# Mutating a minibinder against a NERD domain-containing protein

The target is a NERD domain-containing protein from Bacteroidota.

Target sequence, possibly a single domain: MTFQEKNLQFDFDKNHWTYLLKFDGARDYKNASANLQNTKGVDISGILNKNSLVLMEVKDYRGHRIKNKPKFTDGQEALWLTTAHKFKDTISVIVGAARNSTHEKETFQSYLEFLKNEGRELVFILWLEQDTPLAKKNRKVKSDRQEYVLQQKLKRSLKWLTTKVKIIDKSTNLFSKSLSVTYI

Starting binder sequence: MRNFSPAQISQLLLGYALAVIFEEGGDKSRKRRELERLARKFGYETAEEFAAFLREFRAELARRSQ

Predicted starting complex, target first:
Amino acid sequence: MTFQEKNLQFDFDKNHWTYLLKFDGARDYKNASANLQNTKGVDISGILNKNSLVLMEVKDYRGHRIKNKPKFTDGQEALWLTTAHKFKDTISVIVGAARNSTHEKETFQSYLEFLKNEGRELVFILWLEQDTPLAKKNRKVKSDRQEYVLQQKLKRSLKWLTTKVKIIDKSTNLFSKSLSVTYI
Amino acid sequence: MRNFSPAQISQLLLGYALAVIFEEGGDKSRKRRELERLARKFGYETAEEFAAFLREFRAELARRSQ
């Protein structure tokens, strides 16, 4: 199954992934968003190997480093804060849709089962594509530190839900056996 | 609905989600503590009183979307 987000193509192996959903395009998400101003949702959701509910937000900042620089500082536009809000809102939509859905009911009920069951995993993924740091050593060290801080803030804000919170890109793809990602 | 801000509505919807997960046999320790924190923020003495309000809040929201 293939999804496109920004300039990325995500190819999921349906032998490993079930209940795949382009979450921000789902009828029940759109209904929730239309009735409640500023309700947010992740880009992609699915169940991996009948064990993990994966919620994925996709950010492609390649070619736009200067424009997106403020998102790596503290403030209301901080990437960790806005991403944490999206993950939390996604949980709210899943529970509401699982109880009141008329369209993707089996999908949202399956997601709710994973939220209720300690034996199942909940995984938040920020898929973050950025330009390669410039050759200067200082730029690479600063970039690595910024991503570490981003990940720690995101993990702390979501620890009450799950410890499985990861920032990845094409080169660090945790799902490479069942998910292929190509630049478009 | 009462005059809640968009941020408050998001928190109330998260509270409802936690109440559902707690009542239907999910992980209770961390999610219950977060529900209790939200209950205090909205001026309720117990998570159970807050959960009752949240059910009515969600039902009213559903009625307005029809």
């Amino acid at each position: 199954m293939t999804f496109q987000e920004k300039n990325l193509q995500f190819d999921f192996d349906k032998n490993h992934w079930t209940y795949l959903l382009k979450f921000d395009g789902a009828r029940d998400y759109k209904n929730a968003s239309a009735n409640l101003q500023n309700t947010k949702g992740v880009d992609i959701s699915g169940i991996l190997n009948k064990n993990s509910l994966v919620l994925m937000e996709v950010k492609d900042y390649r070619g736009h480093r200067i424009k997106n620089k403020p998102k790596f500082t503290d403030g209301q536009e901080a990437l960790w804060l806005t991403t944490a809000h999206k993950f939390k809102d996604t949980i709210s939509v899943i529970v509401g849709a699982a109880r009141n859905s008329t369209h993707e009911k089996e999908t949202f009920q399956s997601y709710l089962e994973f939220l209720k069951n300690e034996g199942r995993e909940l995984v938040f993924i920020l898929w973050l594509e950025q330009d390669t740091p410039l050759a200067k050593k200082n730029r690479k060290v600063k970039s690595d530190r910024q991503e570490y801080v981003l990940q720690q803030k995101l993990k702390r804000s979501l620890k009450w839900l799950t410890t499985k919170v990861k920032i990845i890109d094409k080169s660090t793809n945790l799902f490479s056996k069942s998910l292929s990602v190509t630049y478009i | 609905m009462r005059n809640f801000s968009p941020a408050q509505i998001s928190q109330l919807l998260l509270g409802y989600a936690l109440a559902v997960i707690f009542e239907e046999g999910g992980d209770k320790s961390r999610k219950r503590r977060e529900l209790e924190r939200l209950a205090r923020k909205f001026g309720y003495e117990t998570a159970e009183e807050f959960a009752a309000f949240l059910r009515e809040f969600r039902a009213e929201l559903a009625r307005r979307s029809q």

All structures and changes in binding described here are computational predictions, not measurements.

## Glutamate in place of Ala7, asparagine in place of Lys28

Neither Ala7, in the binder's first helix, nor Lys28, in the following loop, keeps steady contact with the target. Predicted binding by the double variant far surpasses that of the starting design, and it becomes the parent for further mutations.

Asn28 hydrogen-bonds to target Glu118 and rests against it, while Glu7 finds no steady partner. The loop contact is a plausible explanation, but neither mutation is tested alone.

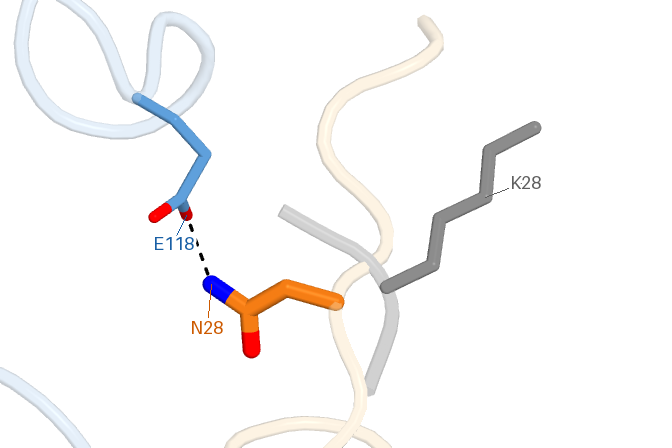
Asparagine in place of Lys28 beside target Glu118, with the old side chain gray, the new one orange and the target blue. Here and below, any dashes link polar atoms that lie close in one sampled model; the text goes by what most predictions agree on, which may be fewer bonds.

## Alanine in place of Leu54

Leu54, in the binder's third helix, has no lasting target contact. With alanine in place, predicted binding is stronger than for the parent, and the mutation is kept.

Ala54 makes no steady contact either, but the interface shifts. Among the changes, binder Ser10 gains a hydrogen bond to target Asp89, and binder Leu13 trades contact with target Leu36 for a backbone hydrogen bond to target Ser92. The smaller side chain may let the helices settle differently.

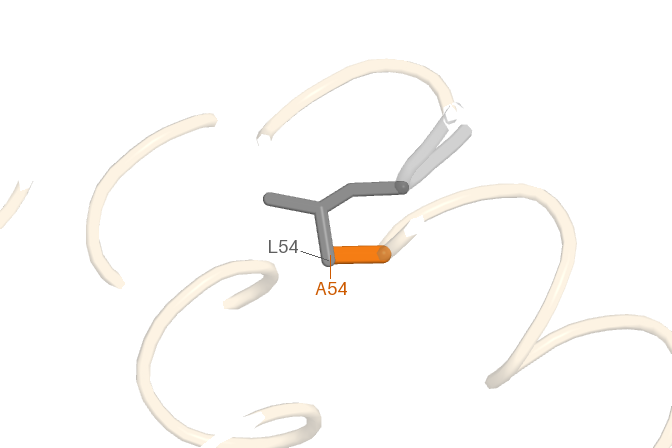
Alanine in place of Leu54, with no target residue near enough to draw.

## Tyrosine in place of Lys31

Lys31, in the binder's second helix, hydrogen-bonds to the backbone of target Leu115. The predicted effect of tyrosine is that binding gets much weaker, so lysine stays.

Tyr31 lies against target Leu161 without that bond, and binder Glu23 loses its salt bridge to target Arg99. This particular ring apparently fails to repay the polar contacts it costs.

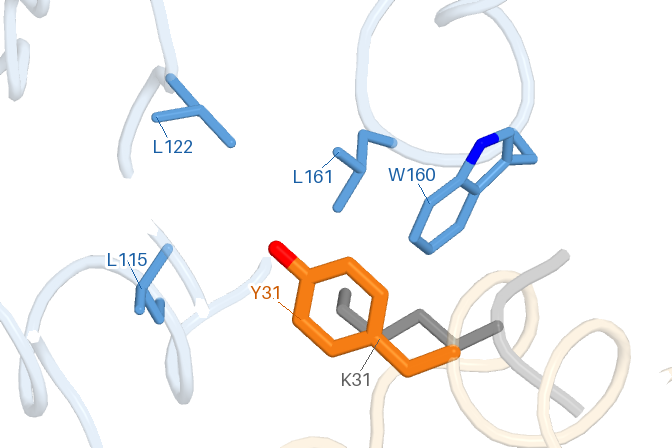
Tyrosine in place of Lys31, with target Leu115, Leu122, Trp160 and Leu161.

## Phenylalanine in place of Leu14

Leu14, in the binder's first helix, nestles against target Lys88 and Trp160. Predicted binding by the phenylalanine variant trails far behind that of the parent, and leucine is retained.

The model cannot place this variant reliably, so its contacts are unknown. A larger, rigid ring may not fit the space that leucine fills.

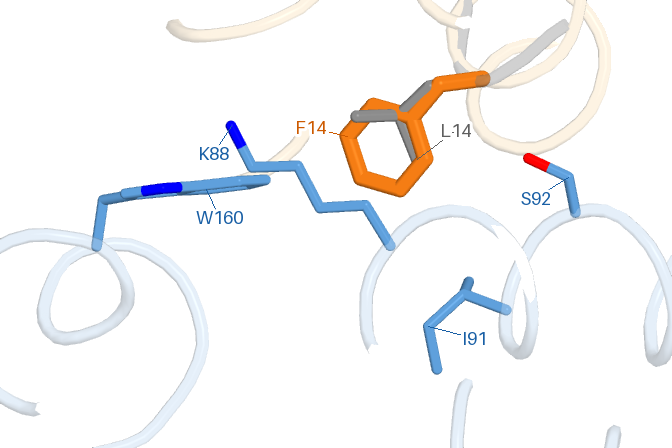
Phenylalanine in place of Leu14, with target Lys88, Ile91, Ser92 and Trp160.

## Arginine in place of Ala62

Ala62, in the binder's third helix, only grazes target Leu36. With arginine in place, modelled binding is stronger, and this variant becomes the parent.

Arg62 lies against target Asn100. Nearby, binder Arg58 and Ser65 gain hydrogen bonds to target Asn100 and Asn35, respectively, although binder Glu24 loses a salt bridge to target Arg99. The long side chain probably helps seat the third helix on a polar surface beyond alanine's reach.

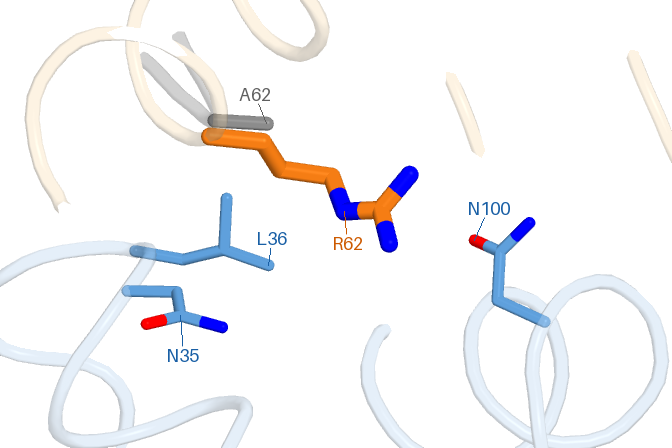
Arginine in place of Ala62, with target Asn35, Leu36 and Asn100.

## Methionine in place of Glu34

Glu34, in the binder's second helix, rests on target Trp160. The expected effect of methionine is that binding gets much weaker, and the parent is unchanged.

No dependable arrangement of the complex emerges. Methionine usually suits an aromatic neighbour, so the loss suggests that glutamate contributes more than packing, perhaps through its charge.

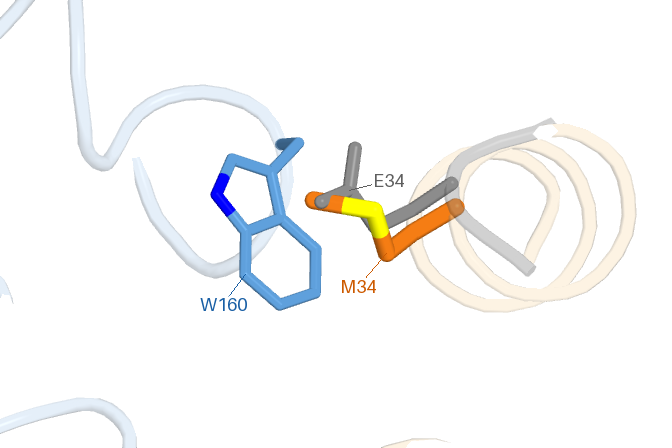
Methionine in place of Glu34, with target Trp160.

## Threonine in place of Ala17, tryptophan in place of Ile21

In the binder's first helix, Ala17 touches target Ser92 and Val95, and Ile21 touches target Val95 and Leu115. Computed binding by the double variant falls far short of the parent's, and both mutations are dropped.

The variant's position on the target is uncertain. Both side chains grow on a closely packed face, making crowding plausible, though either mutation could be responsible.

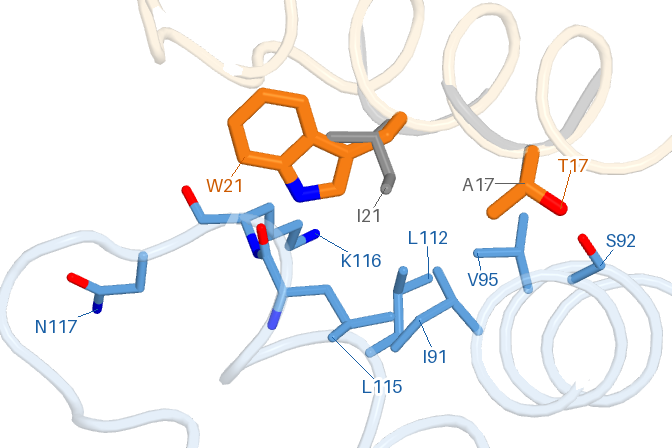
Threonine in place of Ala17 and tryptophan in place of Ile21, overlaid on the parent's pose, with target residues including Ser92, Val95 and Leu115.

## Alanine in place of Ile21

Here binder Ile21, which covers target Val95 and Leu115, changes alone. With alanine in place, predicted binding is much weaker than for the parent, so isoleucine stays.

The model again finds no convincing placement. Alanine probably leaves the hydrophobic patch poorly covered. Together with the preceding variant, this suggests a need for a medium-sized nonpolar side chain.

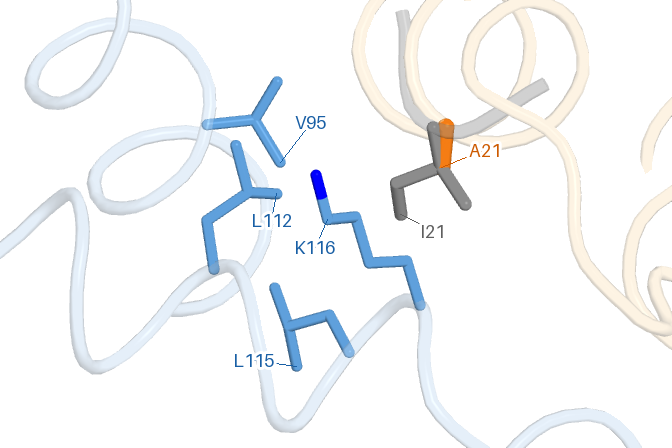
Alanine in place of Ile21, overlaid on the parent's pose, with target Val95, Leu112, Leu115 and Lys116.

## Aspartate in place of Arg30, tryptophan in place of Lys31

In the binder's second helix, Arg30 leans on target Trp160 and Lys31 bonds to the backbone of target Leu115. The predicted effect of the pair is that binding gets neither stronger nor weaker, and the parent stands.

Asp30 scarcely reaches target Trp160. Trp31, however, contacts target Leu115, Leu122, Trp160 and Leu161 and hydrogen-bonds to the backbone of the last two, bonds that Tyr31 lacks. Gains at one position may offset losses at the other, but the effects cannot be separated.

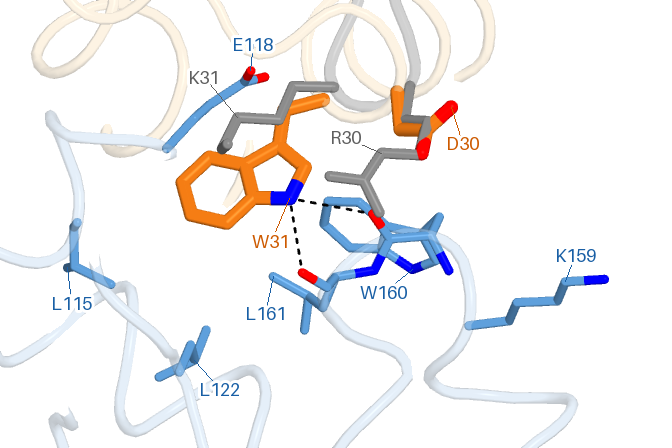
Aspartate in place of Arg30 and tryptophan in place of Lys31, with target residues including Leu115, Leu122, Trp160 and Leu161.

## Leucine in place of Pro6

Pro6, early in the binder's first helix, has no steady target partner. Predicted binding by the leucine variant resembles that of the parent, and proline is kept.

Leu6 merely brushes target Gln37, probably burying too little surface to matter. Binder Glu24 regains its salt bridge to target Arg99 without evident benefit.

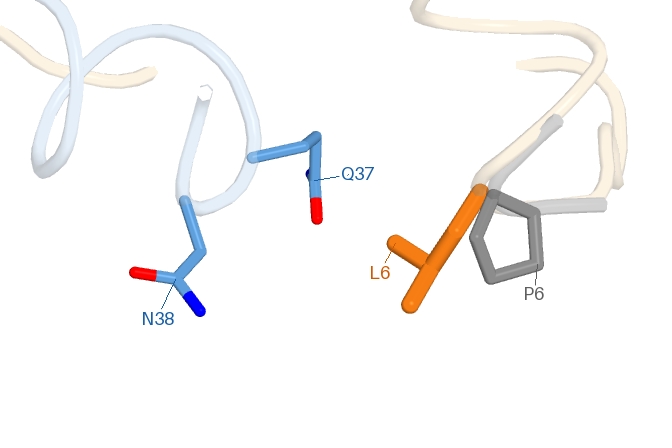
Leucine in place of Pro6, with target Gln37 and Asn38.

## Arginine in place of Glu23, asparagine in place of Arg62

Glu23, in the binder's first helix, forms a salt bridge with target Arg99, while binder Arg62 lies against target Asn100. With both mutations in place, modelled binding is much weaker, and neither is kept.

Arg23 has no steady target contact. Asn62 hydrogen-bonds to target Asn100, but binder Arg58 stops doing so. Replacing an attractive charge with a repulsive one near target Arg99 is a likely cost, although the shorter side chain at position 62 may contribute.

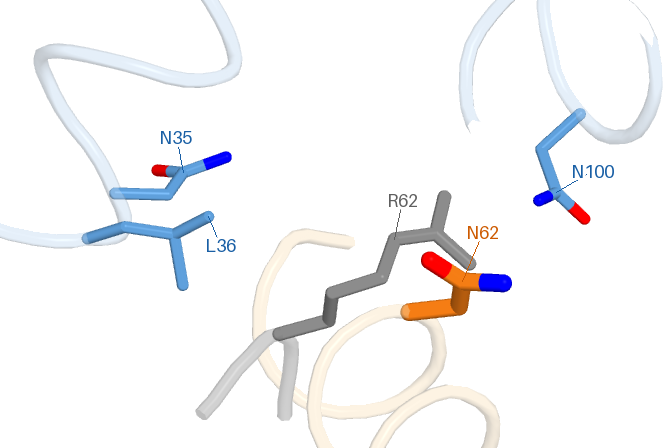
Asparagine in place of Arg62, with target Asn35, Leu36 and Asn100.

## Histidine in place of Ser65

Ser65, at the end of the binder's third helix, touches and hydrogen-bonds to target Asn35. Histidine is expected to leave binding about the same, so serine remains.

His65 preserves both interactions, suggesting that this position accepts hydrogen-bonding side chains of different sizes.

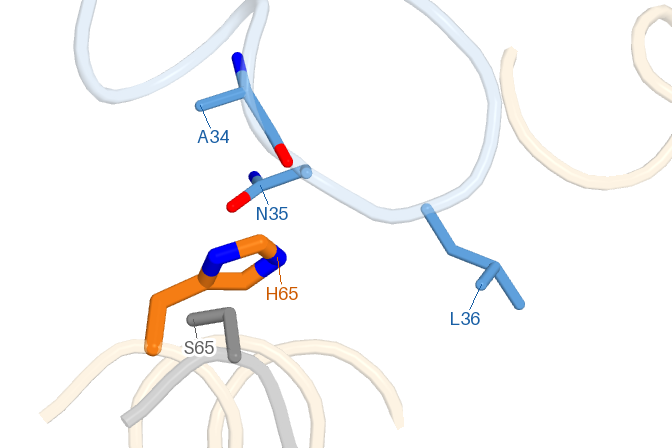
Histidine in place of Ser65, with target Ala34, Asn35 and Leu36.

## Glutamine in place of Glu7

Binder Glu7 makes only glancing contact with target His85. Computed binding by the glutamine variant is similar to that of the parent, which is retained.

Gln7 meets the histidine just as lightly. The negative charge here therefore seems to matter little.

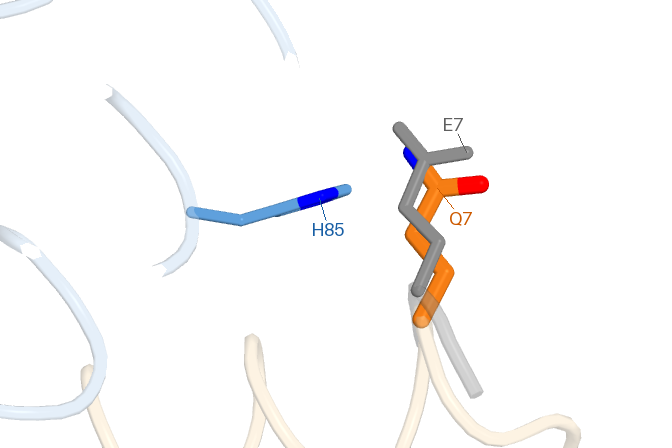
Glutamine in place of Glu7, with target His85.

## Tyrosine in place of Arg30, arginine in place of Glu34

Binder Arg30 and Glu34, a helical turn apart, both contact target Trp160. With tyrosine and arginine in place, predicted binding is much weaker than for the parent, and the pair is discarded.

The complex is too uncertain for its contacts to be read. Losing Glu34 could suffice, as the methionine variant suggests, but Tyr30 may also play a part.

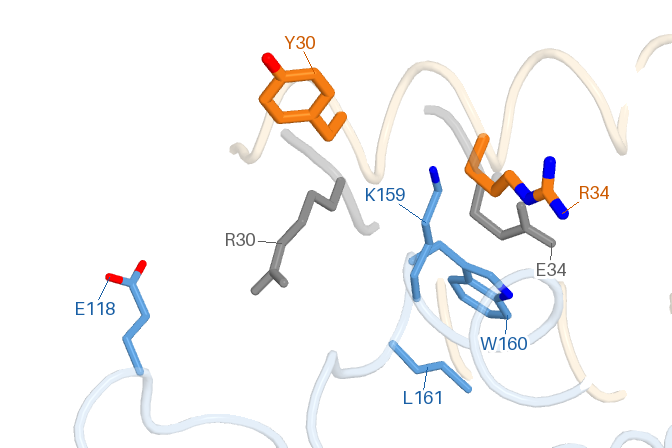
Tyrosine in place of Arg30 and arginine in place of Glu34, with target Glu118, Lys159, Trp160 and Leu161.

## Lysine in place of Glu34

This mutation alone reverses the charge of binder Glu34, beside target Trp160. The predicted effect is that binding gets much weaker, so glutamate stays.

Lys34 still touches the tryptophan, yet binder Leu13 and Leu14 lose their backbone hydrogen bonds to target Ser92. Since neutral and positive replacements both fare poorly, the carboxylate may help position the helices, perhaps by balancing nearby positive charges.

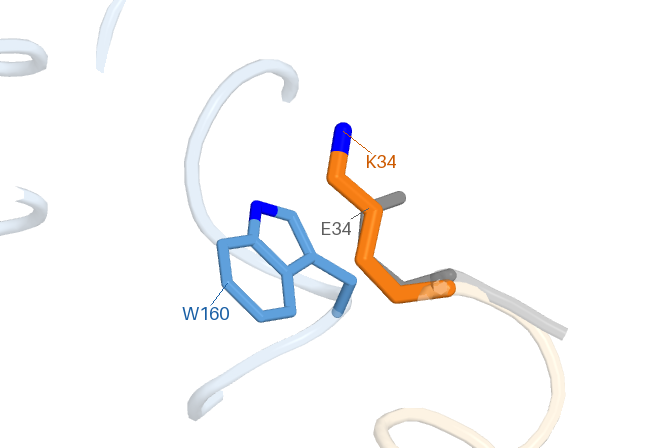
Lysine in place of Glu34, with target Trp160.

## Aspartate in place of Ala17, methionine in place of Leu61

Binder Ala17 sits against target Ser92 and Val95, and Leu61, in the binder's third helix, against target Leu36. Predicted binding by this variant lags far behind the parent's, and neither mutation is adopted.

No reliable binding geometry is found. Burying a charge against valine would be costly, which points to Asp17, but an effect of Met61 cannot be excluded.

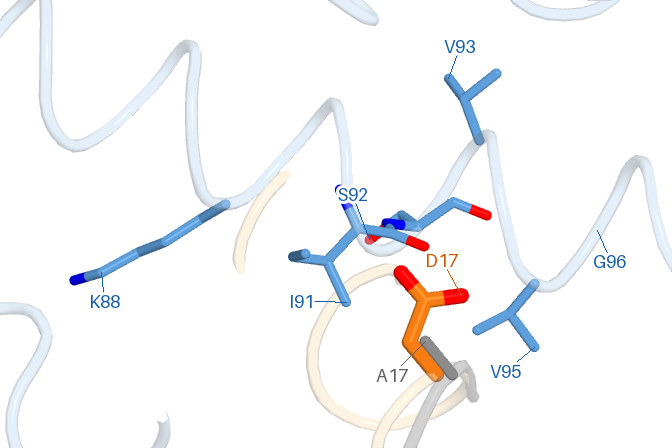
Aspartate in place of Ala17, overlaid on the parent's pose, with target residues including Ile91, Ser92, Val95 and Gly96.

## Valine in place of Leu18

Leu18, in the binder's first helix, presses against target Trp160. With valine in place, computed binding is much weaker than for the parent, so leucine is kept.

Val18 still reaches the tryptophan, but along the helix binder Leu13 and Ala17 lose interactions with target Serine 92, as does binder Val20 with target Arg99. Valine is shorter, branches nearer the backbone and favors helices less, so it may disturb how the whole helix sits.

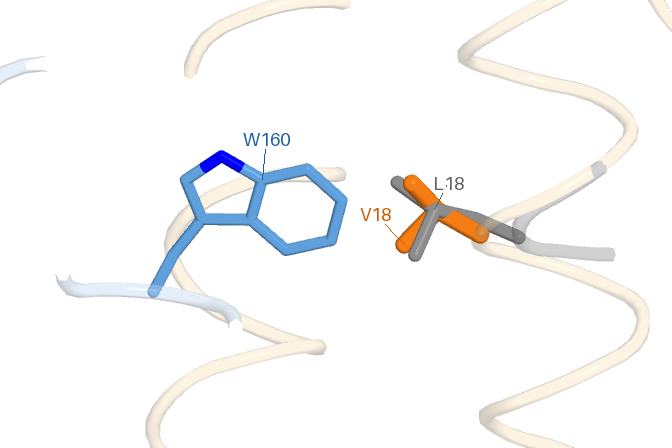
Valine in place of Leu18, with target Trp160.

## The resulting design and what the target favors

The best design carries glutamate in place of Ala7, asparagine in place of Lys28, alanine in place of Leu54 and arginine in place of Ala62. Its predicted binding is far stronger than that of the starting design.

Final binder sequence: MRNFSPEQISQLLLGYALAVIFEEGGDNSRKRRELERLARKFGYETAEEFAAFAREFRAELRRRSQ

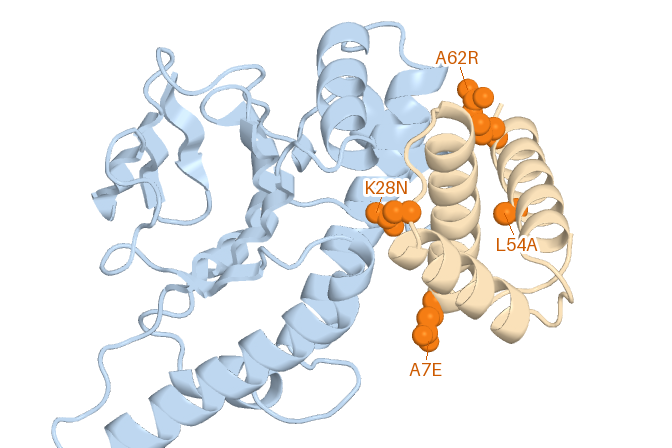
The final complex, with the target pale blue, the binder pale orange and the mutated side chains as orange spheres.

The predictions favor a closely fitted nonpolar face on the binder's first helix: leucines at 14 and 18 against target Trp160, alanine at 17 against target Ser92 and Val95, and isoleucine at 21 against target Val95 and Leu115. They also strongly favor glutamate at binder position 34 over the replacements tried.

Around this core, the favored design pairs binder Glu23 with target Arg99, binder Asn28 with target Glu118, binder Lys31 with the backbone of target Leu115, and binder Arg62 with target Asn100. Alanine at binder position 54 appears to help indirectly, while positions 6, 7 and 65 tolerate the mutations tried.

The predictions argue against resizing the core side chains, removing the negative charge at 34 or introducing tyrosine at 31. Less certainly, because the evidence comes from paired mutations, they also disfavor a larger, polar residue at 17 and a positive charge at 23.